The target was monoamine oxidase, possibly a single domain of it.

Target sequence: MAYSYEPHHFEDFEEGQEFISVGRTVTESDFVMHSALSGDWTELHTNKEYAEEQEFGERIAHGPMTFVQATGFVYRTGIVERTAFAFLGMNYMDLPNPVHIGDTLQLEIVVDNTKEVGRDDAGLVVLDTEMENQDGTVVFEGDMKFLIKKRE

Starting binder: GRREFDSEDEEIDFYLEFNQEFGGISFALLAGYGIAAIVDNPDIMNQFFQDFASEFRSLADEYGLSDEQRSQRFLILYALVANYLYDYYENR

Folding the sequences together gives this model.
Amino acid sequence: MAYSYEPHHFEDFEEGQEFISVGRTVTESDFVMHSALSGDWTELHTNKEYAEEQEFGERIAHGPMTFVQATGFVYRTGIVERTAFAFLGMNYMDLPNPVHIGDTLQLEIVVDNTKEVGRDDAGLVVLDTEMENQDGTVVFEGDMKFLIKKRE
Amino acid sequence: GRREFDSEDEEIDFYLEFNQEFGGISFALLAGYGIAAIVDNPDIMNQFFQDFASEFRSLADEYGLSDEQRSQRFLILYALVANYLYDYYENR
Repeated sequence: MAYSYEPHHFEDFEEGQEFISVGRTVTESDFVMHSALSGDWTELHTNKEYAEEQEFGERIAHGPMTFVQATGFVYRTGIVERTAFAFLGMNYMDLPNPVHIGDTLQLEIVVDNTKEVGRDDAGLVVLDTEMENQDGTVVFEGDMKFLIKKRE
Repeated sequence: GRREFDSEDEEIDFYLEFNQEFGGISFALLAGYGIAAIVDNPDIMNQFFQDFASEFRSLADEYGLSDEQRSQRFLILYALVANYLYDYYENR
């Protein structure tokens, strides 16, 4: 079952709270679209025959493509739907293993920290995120800092 | 050098302002090209990205972002527009 949550204002987030995204299977079209958008047609991402002779034995996703997928999963949960002022930054990000065409990815989110800031209308929420493939292999991990609206 | 902040609140306001200003620039680029044209034509999509990257570099220079700061900022803002284009493509 795909998870879809209600939008969360700052006051709704609790440290240690967990969210799980829907799963999505990465397609060849995803790789081609990212190459077209970025202009990065490097053979490791685009040439099946070349990639088969390299370390991972298959084409691998561009690093930025994997990040785009991870952020997209956060948005698809609905938890920041119309409640985020901004994605402010990350303290860490790592791509420990490659993404291949046909991998099914899913993101787990844990609320690491919530913090009052010098604004009356928002607070800071730090989400720890981990994206895994169908085998439980971690392909992305990182935190995402959001400036989140308070209730009116 | 590296843009340093005197407080967390200053940093939040700085990046909020940067994101808002670049959001306006990137929206103008999307509107100028036409989102359907971008999504349906790889050459237009890449041209959009070239302009997006060029405008980002100009704004990052103006705001004095370090190489590390601009790399992270670019990735975040790139992901926002990429997710938007993916959503449009999948639902068109």

Every structure and outcome here reflects a computed view of the interface, and none was measured in a lab.

## Trial 1: Arg73 and Ile76

Arg73Leu and Ile76Lys, both in the binder's fourth helix, were expected to hurt badly, so the starting design remained the template. Arg73 had hydrogen-bonded to the backbone of target Leu88, while Ile76 rested on target Phe87 and Gly89. No reliable binding arrangement emerged, perhaps because leucine's side chain cannot hydrogen-bond and lysine brought charge to a nonpolar patch.

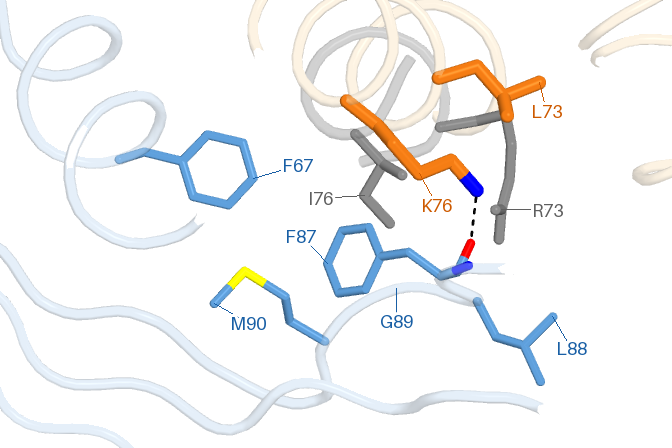
Arg73Leu and Ile76Lys near target Phe87, Leu88 and Gly89, with old side chains gray, new ones orange and target residues blue. The close-ups each come from a single predicted structure, whose polar contacts are dashed; some don't hold up in repeat predictions, and the text doesn't count them.

## Trial 2: Tyr15 and Phe49

Tyr15Phe with Phe49His was expected to make little difference, and the template stayed. In the first helix, either ring at position 15 only grazed target Leu88. In the third, His49 preserved phenylalanine's packing on target Leu37 and Ser38 and added a hydrogen bond to the Leu37 backbone, without evident benefit.

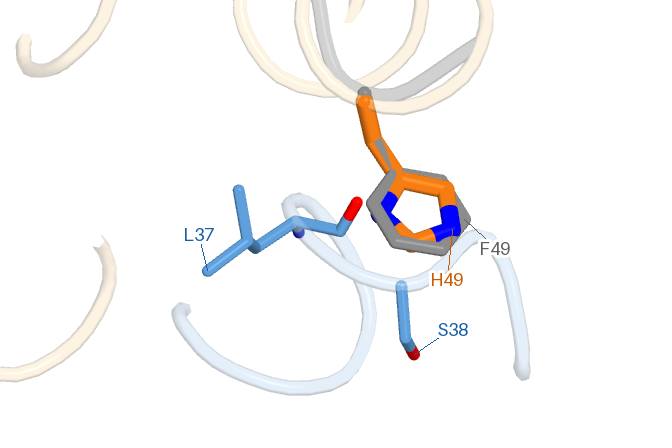
Phe49His beside target Leu37 and Ser38.

## Trial 3: Glu8 and Asn19

Glu8Gln and Asn19Leu, in the first helix, were expected to hurt and were dropped. Neutral glutamine gave up the salt bridge to target Lys115, and leucine lost asparagine's hydrogen bond to the target's Phe87 backbone. Binder Tyr15 picked up a bond to that backbone, but Arg73 lost its own to target Leu88.

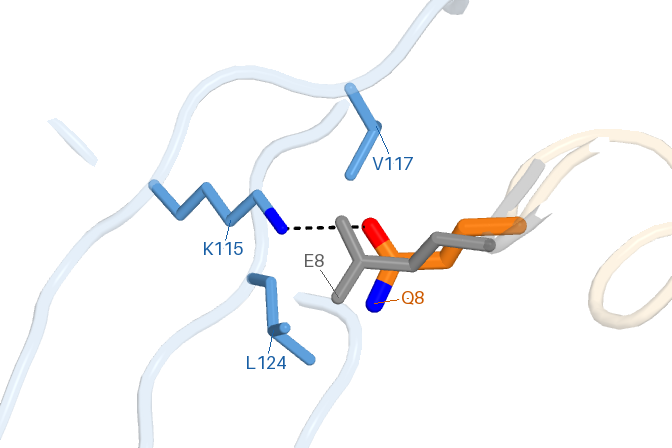
Glu8Gln near target Lys115, Val117 and Leu124.

## Trial 4: Leu75 and Ile76

Leu75Glu plus Ile76Leu was expected to do serious harm and was discarded. Leu75 had nestled against target Pro64, Phe67 and Met93, with Ile76 on Phe87 and Gly89. The variant could not be placed with confidence. Burying a charge among greasy residues was a plausible cause, though the altered branching at 76 may have contributed.

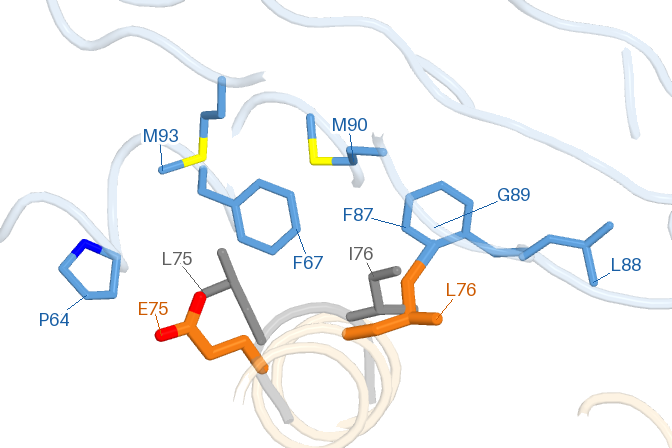
Leu75Glu and Ile76Leu among target Pro64, Phe67, Phe87 and Met93.

## Trial 5: Ile12 and Ala79

The changes Ile12Leu and Ala79Trp were expected to hurt severely, leaving the template as it was. Ile12 had packed against target Leu88, Val117 and Leu147, and Ala79 against Phe67 and Val68. No convincing complex formed in the prediction, possibly because tryptophan needed far more room than alanine's methyl group.

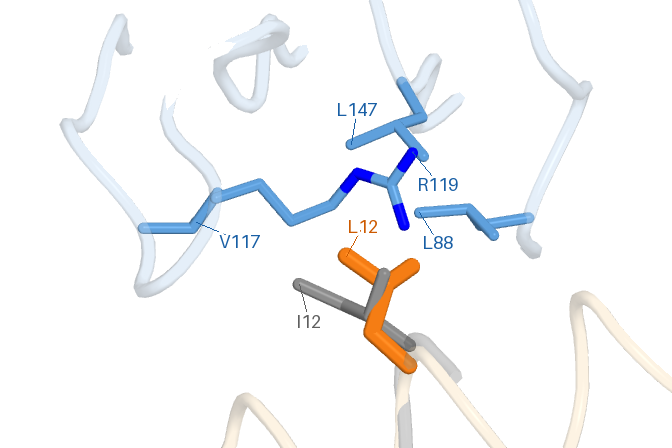
Ile12Leu, laid onto the template's pose, near target Leu88, Val117 and Leu147.

## Trial 6: Arg73 and Asn83

Arg73Leu, paired with Asn83Arg, was expected to hurt greatly and was not kept. Besides Arg73's bond to target Leu88, the changes put at stake Asn83's hydrogen bonds to target Thr71 and the Val68 backbone. Long, charged arginine may have been a poor substitute for a compact amide, but the binder's placement was too uncertain to tell.

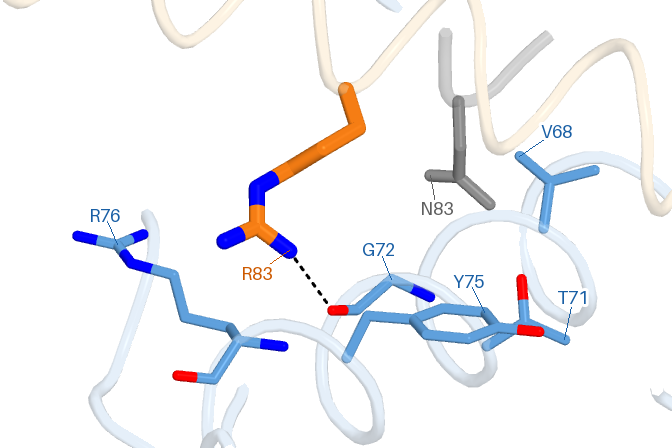
Asn83Arg near target Val68, Thr71 and Tyr75.

## Trial 7: Tyr86 and Tyr89

Tyr86Leu and Tyr89Lys, near the end of the fourth helix, were expected to help, and this variant became the template. Both tyrosines had leaned on target Met33. Leu86 kept that contact but gave up packing on Val68 and a hydrogen bond to the Asp30 backbone, while Lys89 hydrogen-bonded to target Ser29 instead. Binder Asn83 now packed on Val68, although Leu85 eased away from target Leu37. Shedding the bulky rings may have let the helix settle better.

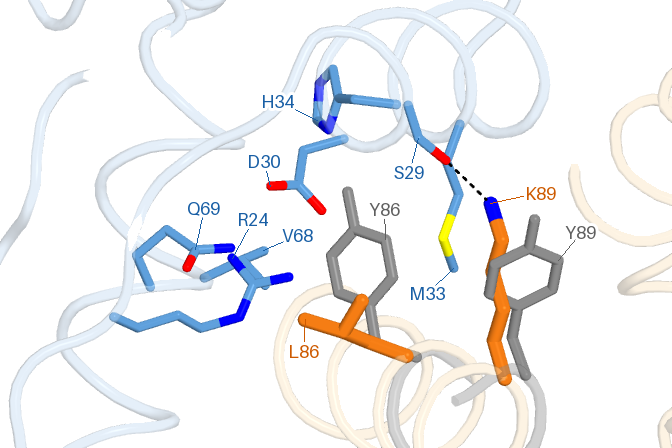
Tyr86Leu and Tyr89Lys near target Ser29, Asp30, Met33 and Val68.

## Trial 8: Asp9 and Leu85

Asp9Gly with Leu85Val was expected to hurt, so the template held. Glycine lost aspartate's hydrogen bond to the backbone of target Gly118, in a loop. Position 85 made only glancing contact before and after. Both new residues are also poorer helix formers, which may have added to the cost.

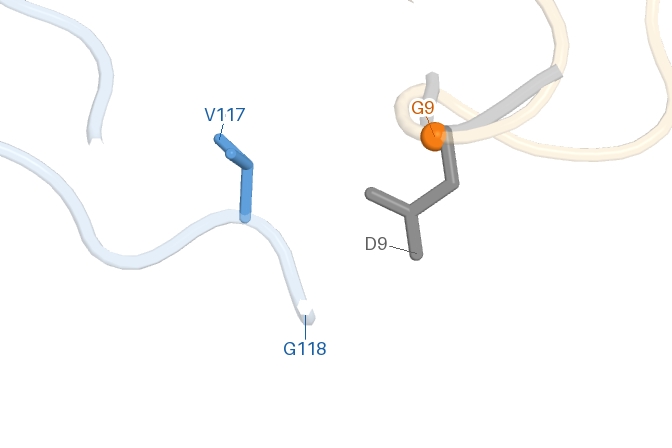
Asp9Gly beside target Val117 and Gly118.

## Trial 9: Ile12 and Asn46

Together, Ile12Phe and Asn46Tyr were expected to hurt substantially and were set aside. Phe12 still touched target Leu88 and Val117 but exchanged Leu147 for Leu124. In the third helix, Tyr46 traded a hydrogen bond to the target's Ala36 backbone for packing on Gly39. These modest shifts did not readily explain so large a setback.

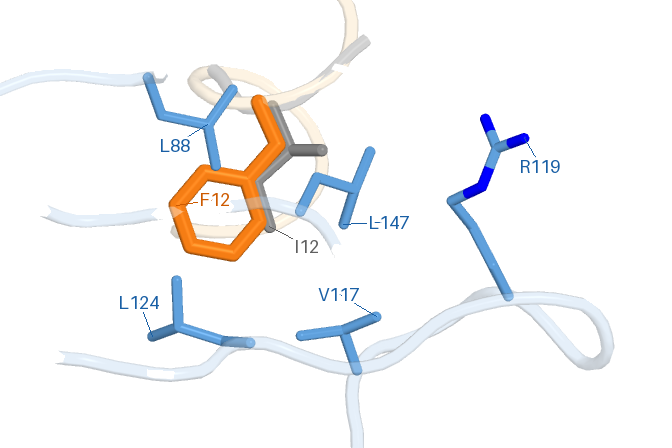
Ile12Phe among target Leu88, Val117, Leu124 and Leu147.

## Trial 10: Pro42 and Tyr78

Pro42Leu and Tyr78His were expected to help, and both entered the template. Pro42, in the third helix, had only brushed target Ala36, whereas leucine packed on both Ala36 and Val32. The smaller His78 gave up tyrosine's hydrogen bond to target His34 and its packing on Pro64 and Val68, but stayed against Leu37 and bonded to its backbone. Binder Leu85 also regained Leu37. A closer fit along this target helix may explain the gain, though neither change was tested alone.

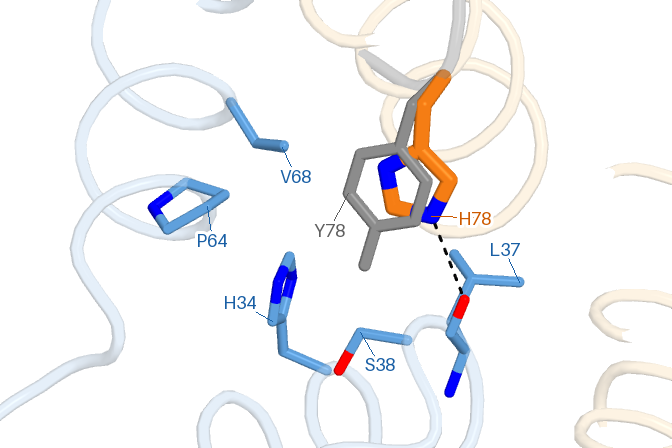
Tyr78His near target His34, Leu37, Pro64 and Val68.

## Trial 11: Asn46 and Ala79

Asn46Thr plus Ala79Val was expected to hurt considerably and went no further. Asn46 had by now only skimmed the target, while Thr46 hydrogen-bonded to target Trp41. Val79 added target Thr71 to alanine's contacts with Phe67 and Val68. However, the binder's first helix lost its links to target Arg119, Phe85 and Phe87, suggesting that extra bulk at 79 may have shifted the binder.

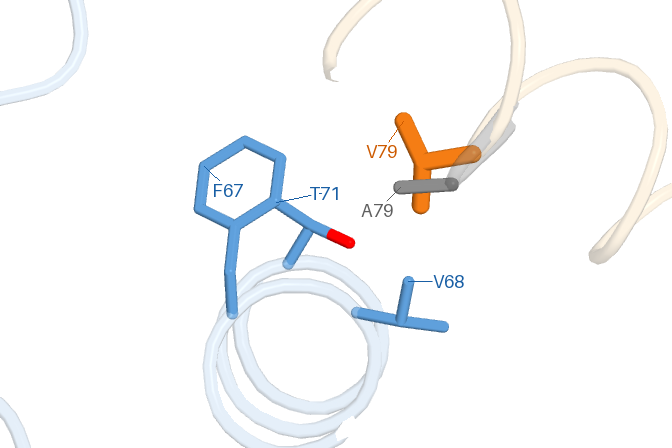
Ala79Val against target Phe67, Val68 and Thr71.

## Trial 12: Glu8 and Phe49

Glu8Asp and Phe49Trp were expected to hurt and were left out. Asp8 retained the salt bridge to target Lys115. Trp49 kept phenylalanine's packing and added hydrogen bonds to the backbone of target Leu37 and Ser38. Binder Arg73 lost a bond it had been making to the target's Phe87 backbone, but the contacts otherwise offered little explanation.

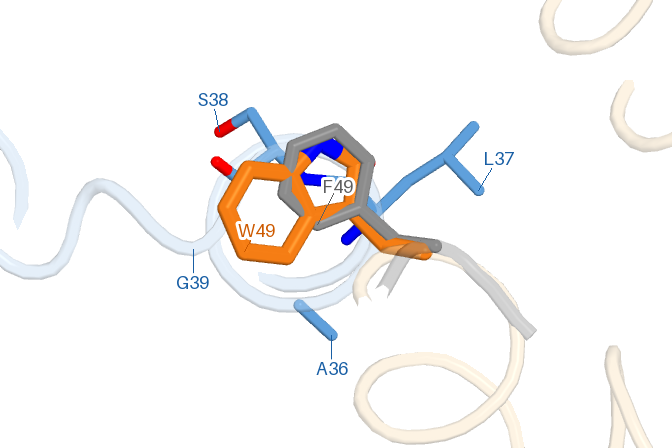
Phe49Trp beside target Leu37, Ser38 and Gly39.

## Trial 13: Glu8 and Leu75

Glu8Ile with Leu75Met was expected to hurt, and the template stood. Uncharged Ile8 lost the bridge to target Lys115 and found no stable partner. Met75 stayed on target Phe67 and Met93 but swapped Pro64 for Met90. Packing on target Leu37 and Val68 also thinned, hinting at a looser fit.

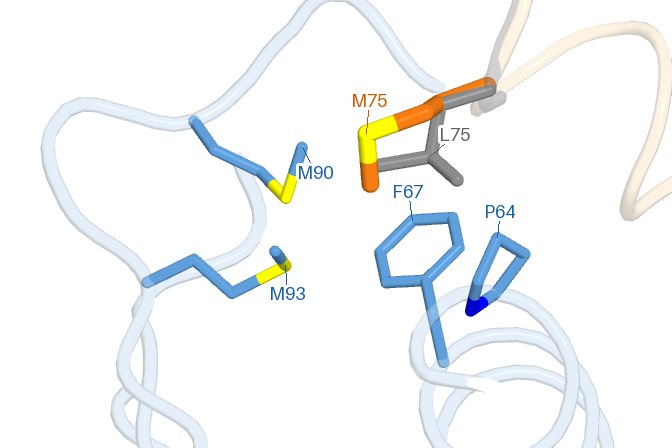
Leu75Met among target Pro64, Phe67, Met90 and Met93.

## Trial 14: Arg73 and Ile76

Arg73Tyr and Ile76Ala were expected to be very damaging and were not adopted. Arg73 had bonded to the backbone of target Phe87 and Leu88, with Ile76 packed alongside. No dependable arrangement was found. Tyrosine probably could not reproduce arginine's bonding, and alanine may have left a gap.

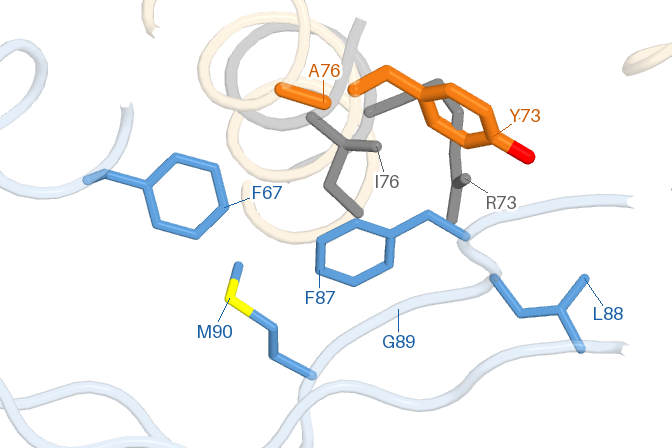
Arg73Tyr and Ile76Ala, laid onto the template's pose, near target Phe87, Leu88 and Gly89.

## Trial 15: Asp13 and Leu86

Asp13Leu plus Leu86Ala was expected to hurt sharply, and neither was retained. Leucine could not replace Asp13's salt bridge to target Arg119, and alanine offered less surface for target Met33. Either difference might explain why the binder's position became uncertain.

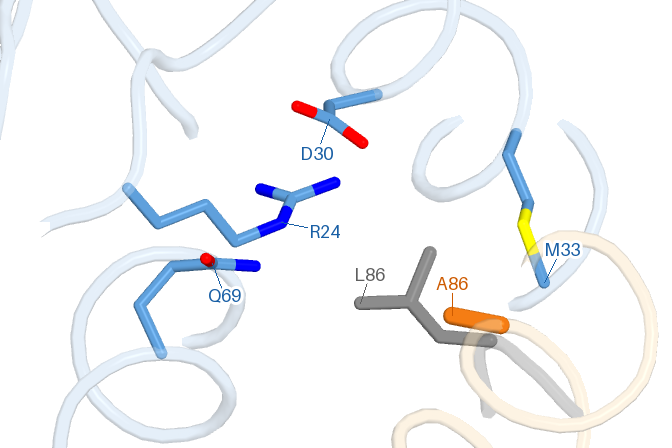
Leu86Ala, laid onto the template's pose, near target Asp30 and Met33.

## Trial 16: Glu8 and Gln72

Glu8Asp with Gln72Phe was expected to hurt heavily, so the template was unchanged. Gln72 had lain against target Gly89 and Met90, hydrogen-bonding to the latter's backbone. No credible complex emerged. Since Asp8 had kept its salt bridge in trial 12, suspicion fell mainly on the bulky, nonpolar Phe72.

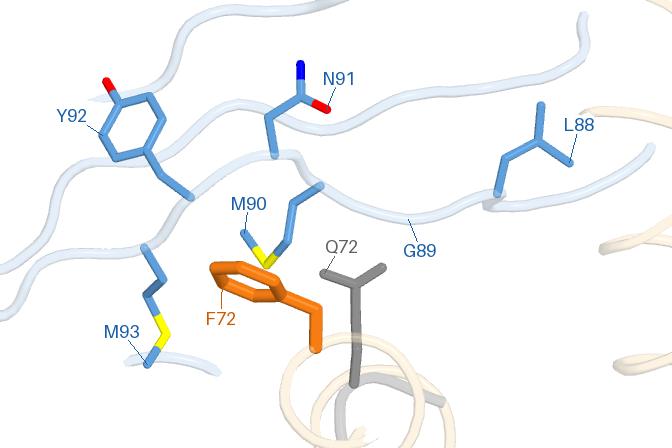
Gln72Phe near target Gly89, Met90 and Met93.

## The final design

The best design came from trial 10 and carried Pro42Leu, Tyr78His, Tyr86Leu and Tyr89Lys. It had a confidently modelled interface and was predicted to be far better than the start.

Final binder: GRREFDSEDEEIDFYLEFNQEFGGISFALLAGYGIAAIVDNLDIMNQFFQDFASEFRSLADEYGLSDEQRSQRFLILHALVANYLLDYKENR

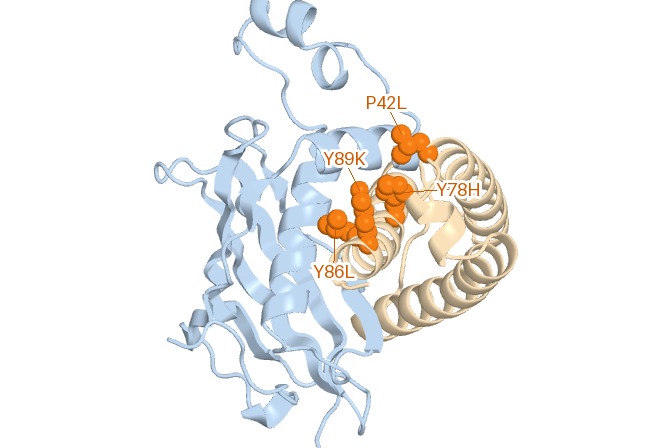
The final complex, with the target pale blue, the binder pale orange and changed side chains as orange spheres.

## What this target wants

Because changes came in pairs, preferences at single positions remained inferences. The predictions favored a fourth helix with nonpolar Leu75 and Ile76 against target Phe67 and Phe87, and a small Ala79 against Val68. Around them, Gln72, Arg73 and Asn83 supplied hydrogen bonds to the target's backbone.

In the first helix, they favored acidic Glu8 and Asp13 opposite target Lys115 and Arg119, hydrogen-bonding Asp9 and Asn19, and Ile12 on the greasy patch around Leu88. Along the target helix from Ser29 to Leu37, they favored nonpolar Leu42, Met45 and Leu86, a modest ring at 49, and polar His78 and Lys89.

The predictions argued against adding charge at 75 or 76, enlarging 79, or removing salt bridges and the backbone bonds at 72 and 73. Extra local contacts were no guarantee of improvement, particularly when others slipped elsewhere.